The target is a bacterial ABM domain-containing protein.

Target sequence: MSVRVTLNCQVKPDQFQTLLPFLEDNLPNVRGFKGNMQVKVLFDEKNNEMFLDEEWLTLESHQAYLNFIEQNGILEELGSFLLAPPTIKYFDKVEI

Starting nanobody, numbered sequentially along the chain: QVQLVESGGRLVQTGGSLRLSCAASGDTDSIYLVGWFRQAPGKEREFVAAITWSGGTTYYADSVAGRFTISRDNAKNTVALQMNSLKPEDTAIYYCAADPWLSGGDEYRYWGQGTQVTVSS

Predicted starting complex, target first:
């Protein structure tokens, strides 16, 4: 039914502490967007990698969110903290 | 299906400038990102720069930030990489790649043939 969405983000050196306030300001907007069910933020300090683990009602609801944040400039601001575009993947749950 | 064709690679001297171009054709409405990657002999392919197909968001590797500029011409379905202040370590084959909206975990599904950039000292 729902879809799991993952984003792997390579954070620029020494930028995670500056990135944290941006995340704190914007995560409520993600969680309030139509179709979002969950967002978790994980960080691997050793490799400077942020992992966003999300659940969305549909793939289309996440794509609508991506379009929304591109149009309002949030995606560009997120990108300013990163060395490369986020790696975005979509997973269906496997029953086991 | 998306086809990508790079052009503009050549020999330039250190400190010089070069503009690469990537022409996209086929199902271009399916494209989310276009990126430039490079591979030097004996090294792994590495990310250089990317731009959303809308043109609204750009990304740069630290090694090229401030020297390279990626841009998109929506009317021509082309993406350009302006490379300034070139260094010998920029020598590589440069590849254009496109990442569709539904890549299924196989990012940058479409790749060009590559164009050689050589920076002489």

None of these binders was made or tested, so all structures and binding effects are computed predictions.

Trial 1 changed the nanobody's CDR2: S to T at position 54, G to I at 56 and Y to R at 59. S54 had hydrogen-bonded to target E70, G56 had grazed target E76, and Y59 had rested on target G79, A84, P85 and P86. Predicted affinity was lower. No reliable pose emerged, although losing the ring over the prolines may have contributed.

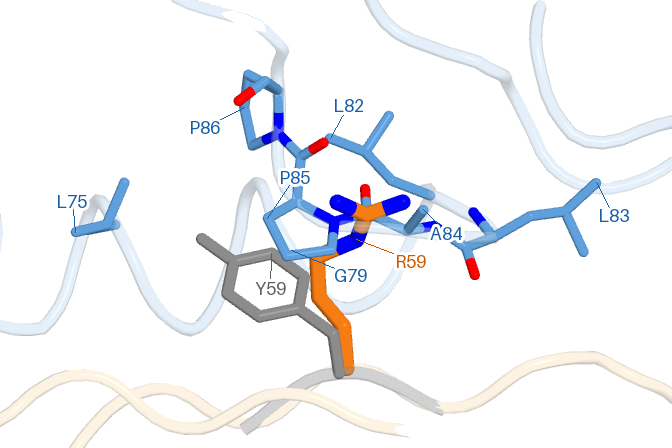
Y to R at position 59, overlaid on the earlier pose near target G79, P85 and P86, with the old side chain gray, the new one orange and the target blue. Throughout, dashed lines are the polar contacts of just the one model drawn; some don't hold up in repeat predictions, and the text doesn't count them.

Trial 2 went back to the start with L to A at position 33, W to R at 101 and E to L at 107. L33 had touched target P85, W101 had touched target Q63, and E107 had skimmed target T87 and K89. The combination lowered predicted affinity. The variant could not be placed with confidence, and no single change could be blamed.

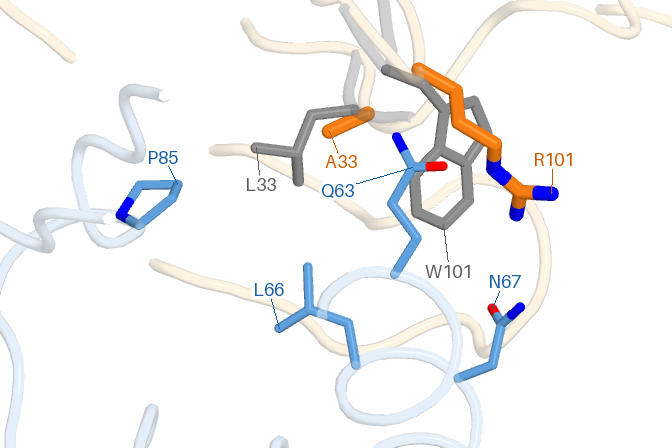
W to R at position 101 and L to A at 33, overlaid on the earlier pose near target Q63, L66, N67 and P85.

In trial 3, Y to D at position 59 replaced the ring lying on target G79 and A84 through P86. Predicted affinity came out lower. The pose was uncertain, but a short, charged side chain probably suited this nonpolar patch poorly.

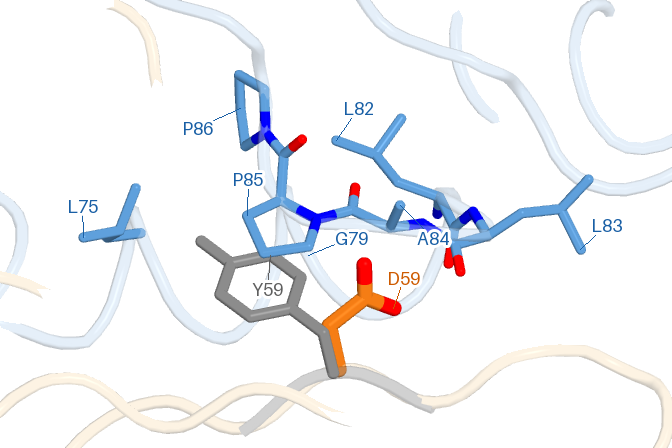
Y to D at position 59, overlaid on the earlier pose near target G79, A84, P85 and P86.

Trial 4 made Y to D at position 108, a CDR3 residue that had only brushed target P85. Predicted affinity was about the same, and the starting design remained the current lead. D108 made no lasting contact, suggesting that this position contributed little.

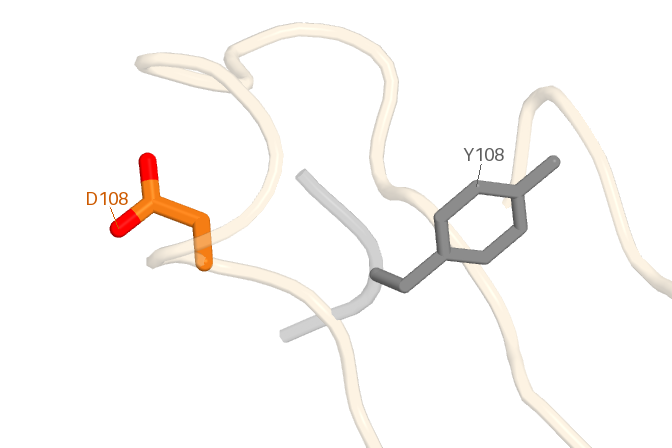
Y to D at position 108, with the old binder overlaid on the new pose and no target residue close enough to draw.

Trial 5 tried E to Y at position 107, on the fringe of target T87 and K89. This gave lower predicted affinity and no dependable pose. A loose attraction to the lysine may have been lost, though such faint contacts could not settle it.

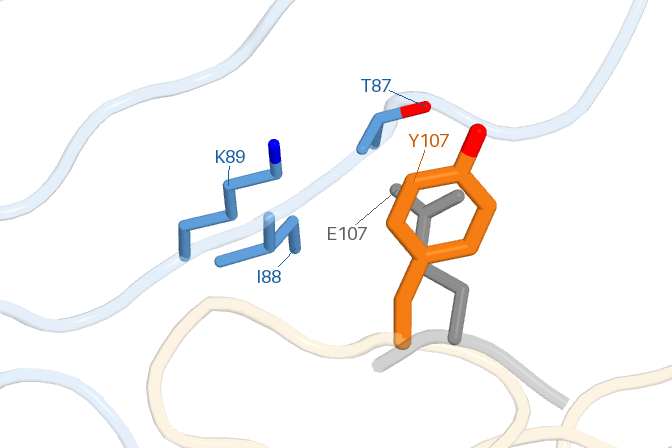
E to Y at position 107 beside target T87, I88 and K89.

Trial 6 combined T to R at position 58, L to F at 102 and S to G at 103. Neither T58 nor L102 had made steady contact, and S103 had just reached target I88. Predicted affinity was much higher, and this became the current lead.

F102 settled against target L66, P85, P86 and I88, and its backbone hydrogen-bonded to that of I88. Binder W101 gained packing on target L66 and a hydrogen bond to target Y90, while the backbone of binder G105 bonded to target T87. R58 and G103 made no stable contacts. A phenyl ring filling a hydrophobic site between helix and strand seemed the likeliest explanation, but glycine could have helped the loop bend, and the changes were not separated.

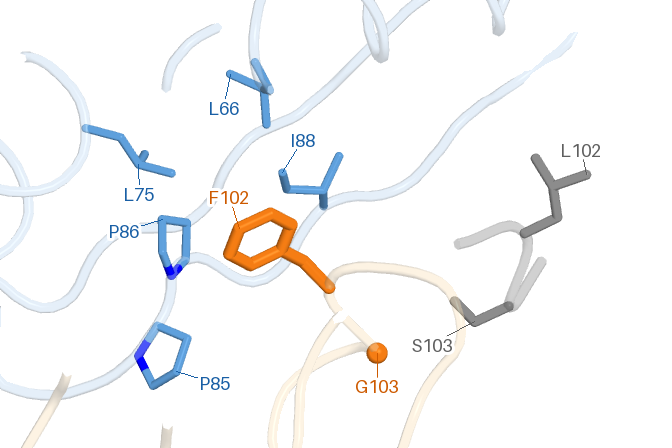
L to F at position 102 and S to G at 103 near target L66, P85, P86 and I88, with the old binder overlaid on the new pose.

Trial 7 paired Y to F at position 32 with F to I at 102. Y32, in CDR1, had hydrogen-bonded to target E70, and F102 had occupied the site just described. Predicted affinity fell below that of the current lead. Both new residues packed only on target L66, and the bonds to target E70, T87, I88 and Y90 from Y32 and CDR3 disappeared. The missing hydroxyl, isoleucine's shorter reach or both could have been responsible.

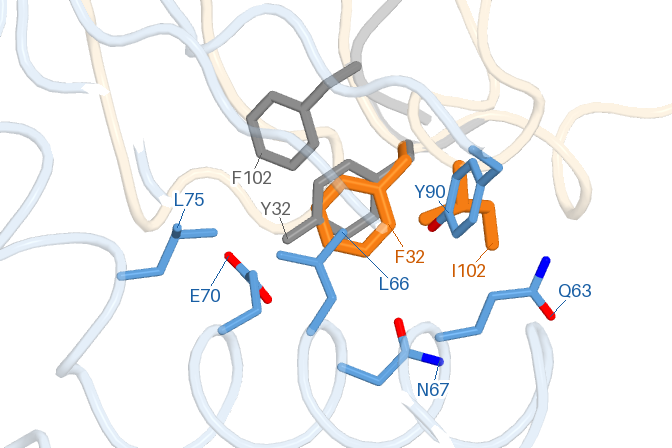
F to I at position 102 and Y to F at 32 near target L66, E70 and Y90, with the old binder overlaid on the new pose.

Trial 8 brought Y to Q at position 32, T to R at 52 and W to Y at 101. Y32 and T52 had hydrogen-bonded to target E70, while W101 had lain against target Q63, L66, N67 and Y90. The result was far lower predicted affinity. R52 formed a salt bridge with target E70 and a hydrogen bond to N67, but Q32 and Y101 scarcely reached the target. The new polar contacts apparently could not make up for the lost packing.

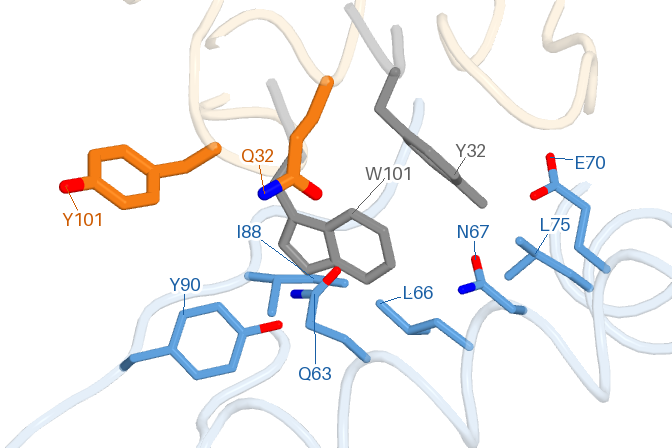
W to Y at position 101 and Y to Q at 32 near target Q63, L66, E70 and Y90.

Trial 9 changed Y to L at position 32, T to R at 52 and S to K at 54. All three had contacted target E70, S54 by now only lightly. Predicted affinity dropped sharply. R52 again paired with target E70, but L32 and K54 found no partners, and binder W101 came off target Q63 and L66. A bulky arginine may have shifted the loops, though it was never tried alone.

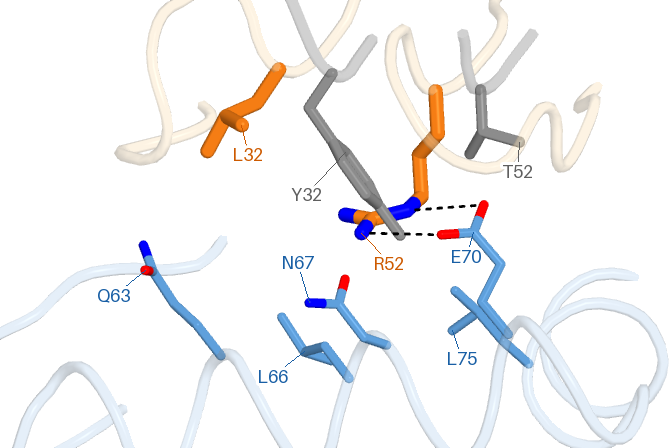
T to R at position 52 and Y to L at 32 near target L66, E70 and L75.

Trial 10 replaced three glycines: G to K at position 55, G to S at 104 and G to N at 105. G55 had lacked a steady partner, G104 had grazed target T87, and the G105 backbone had bonded to that threonine. Predicted affinity was lower. K55 lay along target E70 and Q71 and bonded to the Q71 backbone, while S104 stayed marginal. N105 lost the bond to target T87, which may have outweighed those gains.

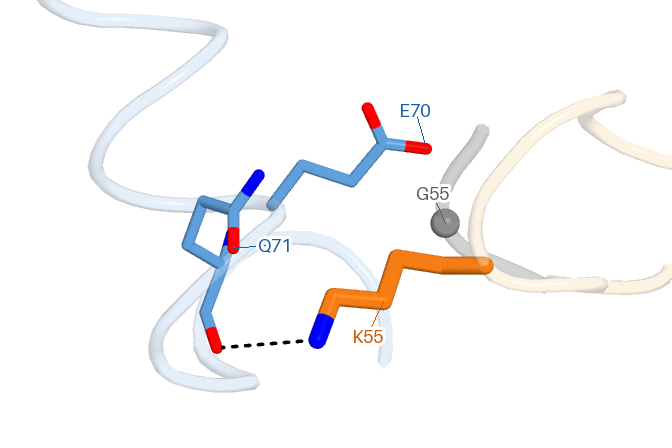
G to K at position 55 beside target E70 and Q71.

In trial 11, the changes were L to M at position 33, T to D at 52 and F to W at 102. L33 had touched target P85, T52 had bonded to target E70, and F102 had filled the site around target I88. Predicted affinity was much lower, with no trustworthy pose. Repulsion between binder D52 and target E70 was one plausible cause, and crowding by the tryptophan another.

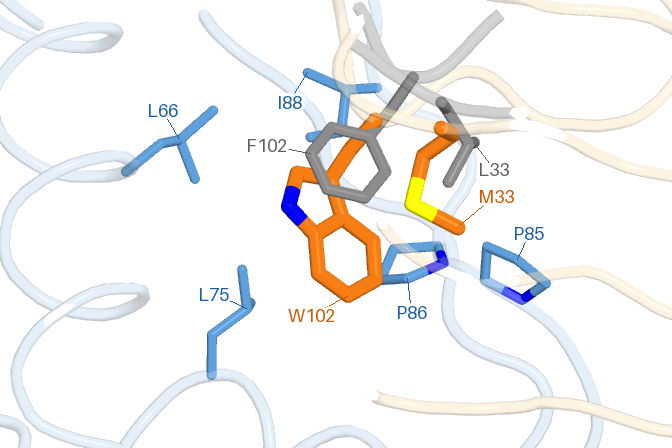
F to W at position 102 and L to M at 33 near target L66, P85, P86 and I88.

Trial 12, Y to F at position 59, took the hydroxyl off the ring covering target G79, A84, P85 and P86. Predicted affinity rose, making this the current lead. F59 kept those contacts except A84. Binder Y32 gained a hydrogen bond to target N67, and F102 lost its contact with target L66. The hydroxyl had shown no bond to the target, so removing it may have made the ring easier to bury.

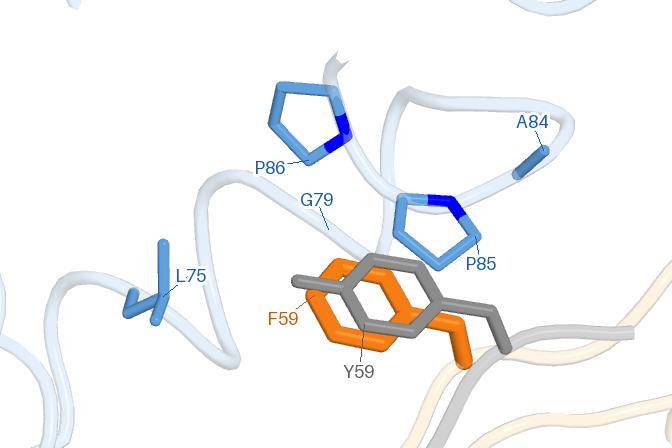
Y to F at position 59 beside target L75, G79, A84, P85 and P86.

Trial 13 made F to V at position 59 and F to W at 102. Both rings had leaned on target P85 and P86, with F59 also on target G79 and F102 on target I88. A large drop in predicted affinity followed. V59 reached only target A84 and P85. W102 added target L75 but lost the backbone bond to I88, and binder W101 lost its bond to target Y90. Valine may have been too small, tryptophan too large, or both.

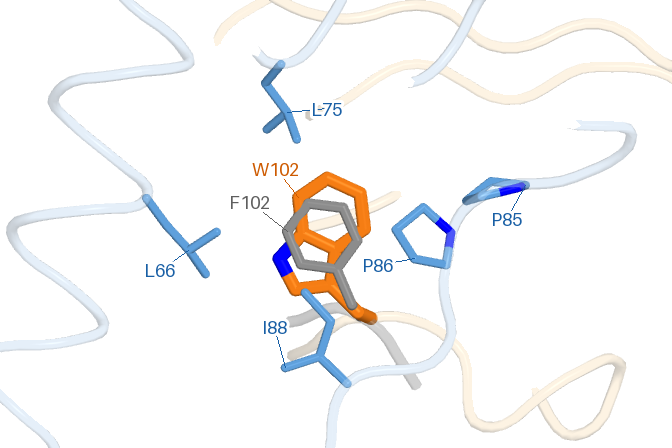
F to W at position 102 near target L75, P85, P86 and I88.

Trial 14 joined G to L at position 55 with G to S at 104. G55 had made no steady contact, and G104 had brushed target T87. Predicted affinity was higher, and both changes entered the current lead.

L55 packed against target N67, E70 and Q71, while S104 remained peripheral. Binder W101 swapped its hydrogen bond from target Y90 to the I88 backbone, and binder Y32 and S54 lost their bonds to target N67 and E70, respectively. Leucine's packing on the helix probably drove the gain, although it was not isolated.

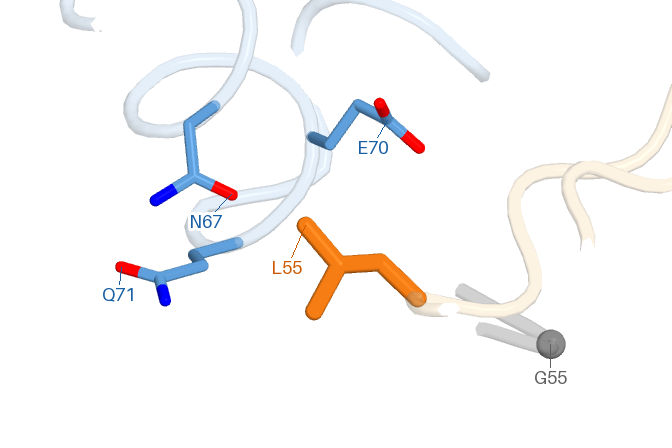
G to L at position 55 near target N67, E70 and Q71, with the old binder overlaid on the new pose.

Trial 15 tried W to H at position 101, where tryptophan had spanned target Q63, L66, I88 and Y90 and bonded to the I88 backbone. Predicted affinity fell steeply. H101 held no stable contact, and binder L55 slipped off target N67. The smaller, more polar ring presumably could not bridge helix and strand.

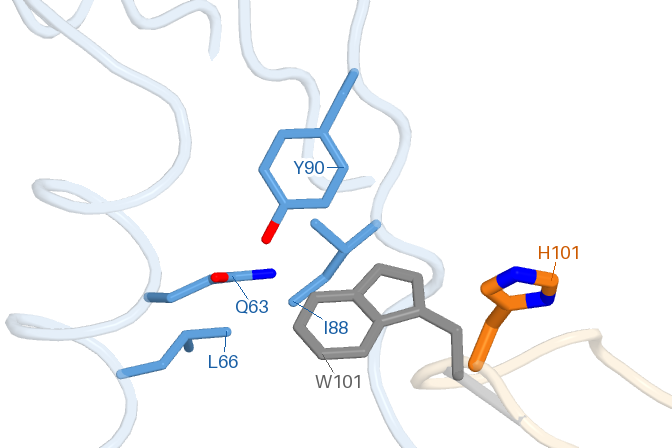
W to H at position 101 beside target Q63, L66, I88 and Y90.

Trial 16 combined F to Y at position 59 with W to R at 101. F59 had covered target L75, G79, P85 and P86, and W101 had made the bridge just described. Predicted affinity ended up far lower. R101 found no steady partner, Y59 shifted to target G79, A84 and P85, and binder T52 and L55 lost packing on the helix. Both changes probably hurt, given trials 12 and 15.

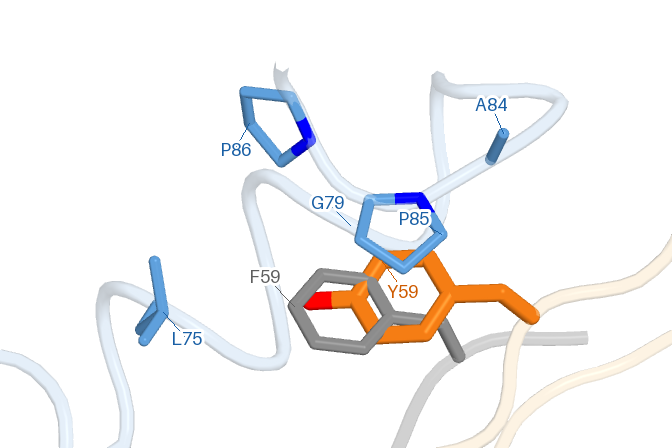
F to Y at position 59 beside target L75, G79, A84, P85 and P86.

Trial 17 changed Y to V at position 32, A to L at 50 and R to K at 58. Y32 had bonded to target E70, A50 had skimmed target P85, and R58 had by now formed a salt bridge with target E76. This lowered predicted affinity greatly. V32 and K58 lost their contacts, and L50 packed on target P85 as binder L33 left it. Any of these could have mattered, but keeping the positive charge did not preserve the salt bridge here.

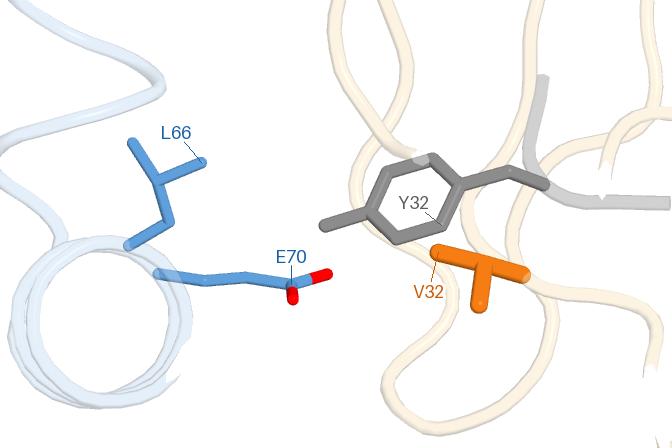
Y to V at position 32 near target L66 and E70.

Trial 18, F to Y at position 102, added a hydroxyl to the ring nestled against target L66, P85, P86 and I88. Predicted affinity was much lower. Y102 kept those contacts except L66, binder W101 lost its bond to target I88, and binder L55 left target N67. This nonpolar site likely had neither room nor a partner for the hydroxyl.

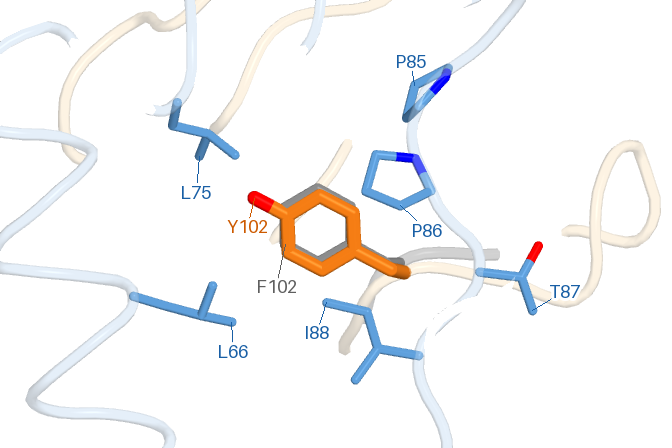
F to Y at position 102 near target L66, P85, P86 and I88.

The best design came from trial 14 and had far higher predicted affinity than the start. It carried R58, F102 and G103 from trial 6, F59 from trial 12, and its own L55 and S104.

Final sequence: QVQLVESGGRLVQTGGSLRLSCAASGDTDSIYLVGWFRQAPGKEREFVAAITWSLGTRFYADSVAGRFTISRDNAKNTVALQMNSLKPEDTAIYYCAADPWFGSGDEYRYWGQGTQVTVSS

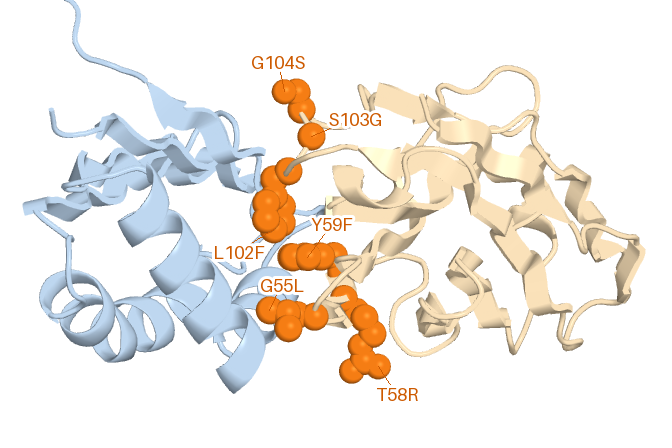
The whole final complex, with the target pale blue, the binder pale orange and side chains that differ from the start as orange spheres.

The predictions favored a binder built around three aromatic residues: W101 spanning target Q63, L66, I88 and Y90, F102 between target L66, I88 and the P85–P86 pair, and F59 over those prolines, L75 and G79. Tryptophan beat histidine at 101, and phenylalanine beat tyrosine at both 59 and 102. Binder L33 and F47 added nonpolar packing on target P85.

With less direct evidence, they favored hydroxyl side chains at 32, 52 and 57 bonding to target E70, leucine at 55 against the helix, and salt bridges from binder R58 to target E76 and binder D62 to target K12. They disfavored charge at 59, replacing W101 or F102, and tyrosine at 107. Charge at 52 and loss of Y32 or G105 also fared poorly, though these were tried only alongside other changes.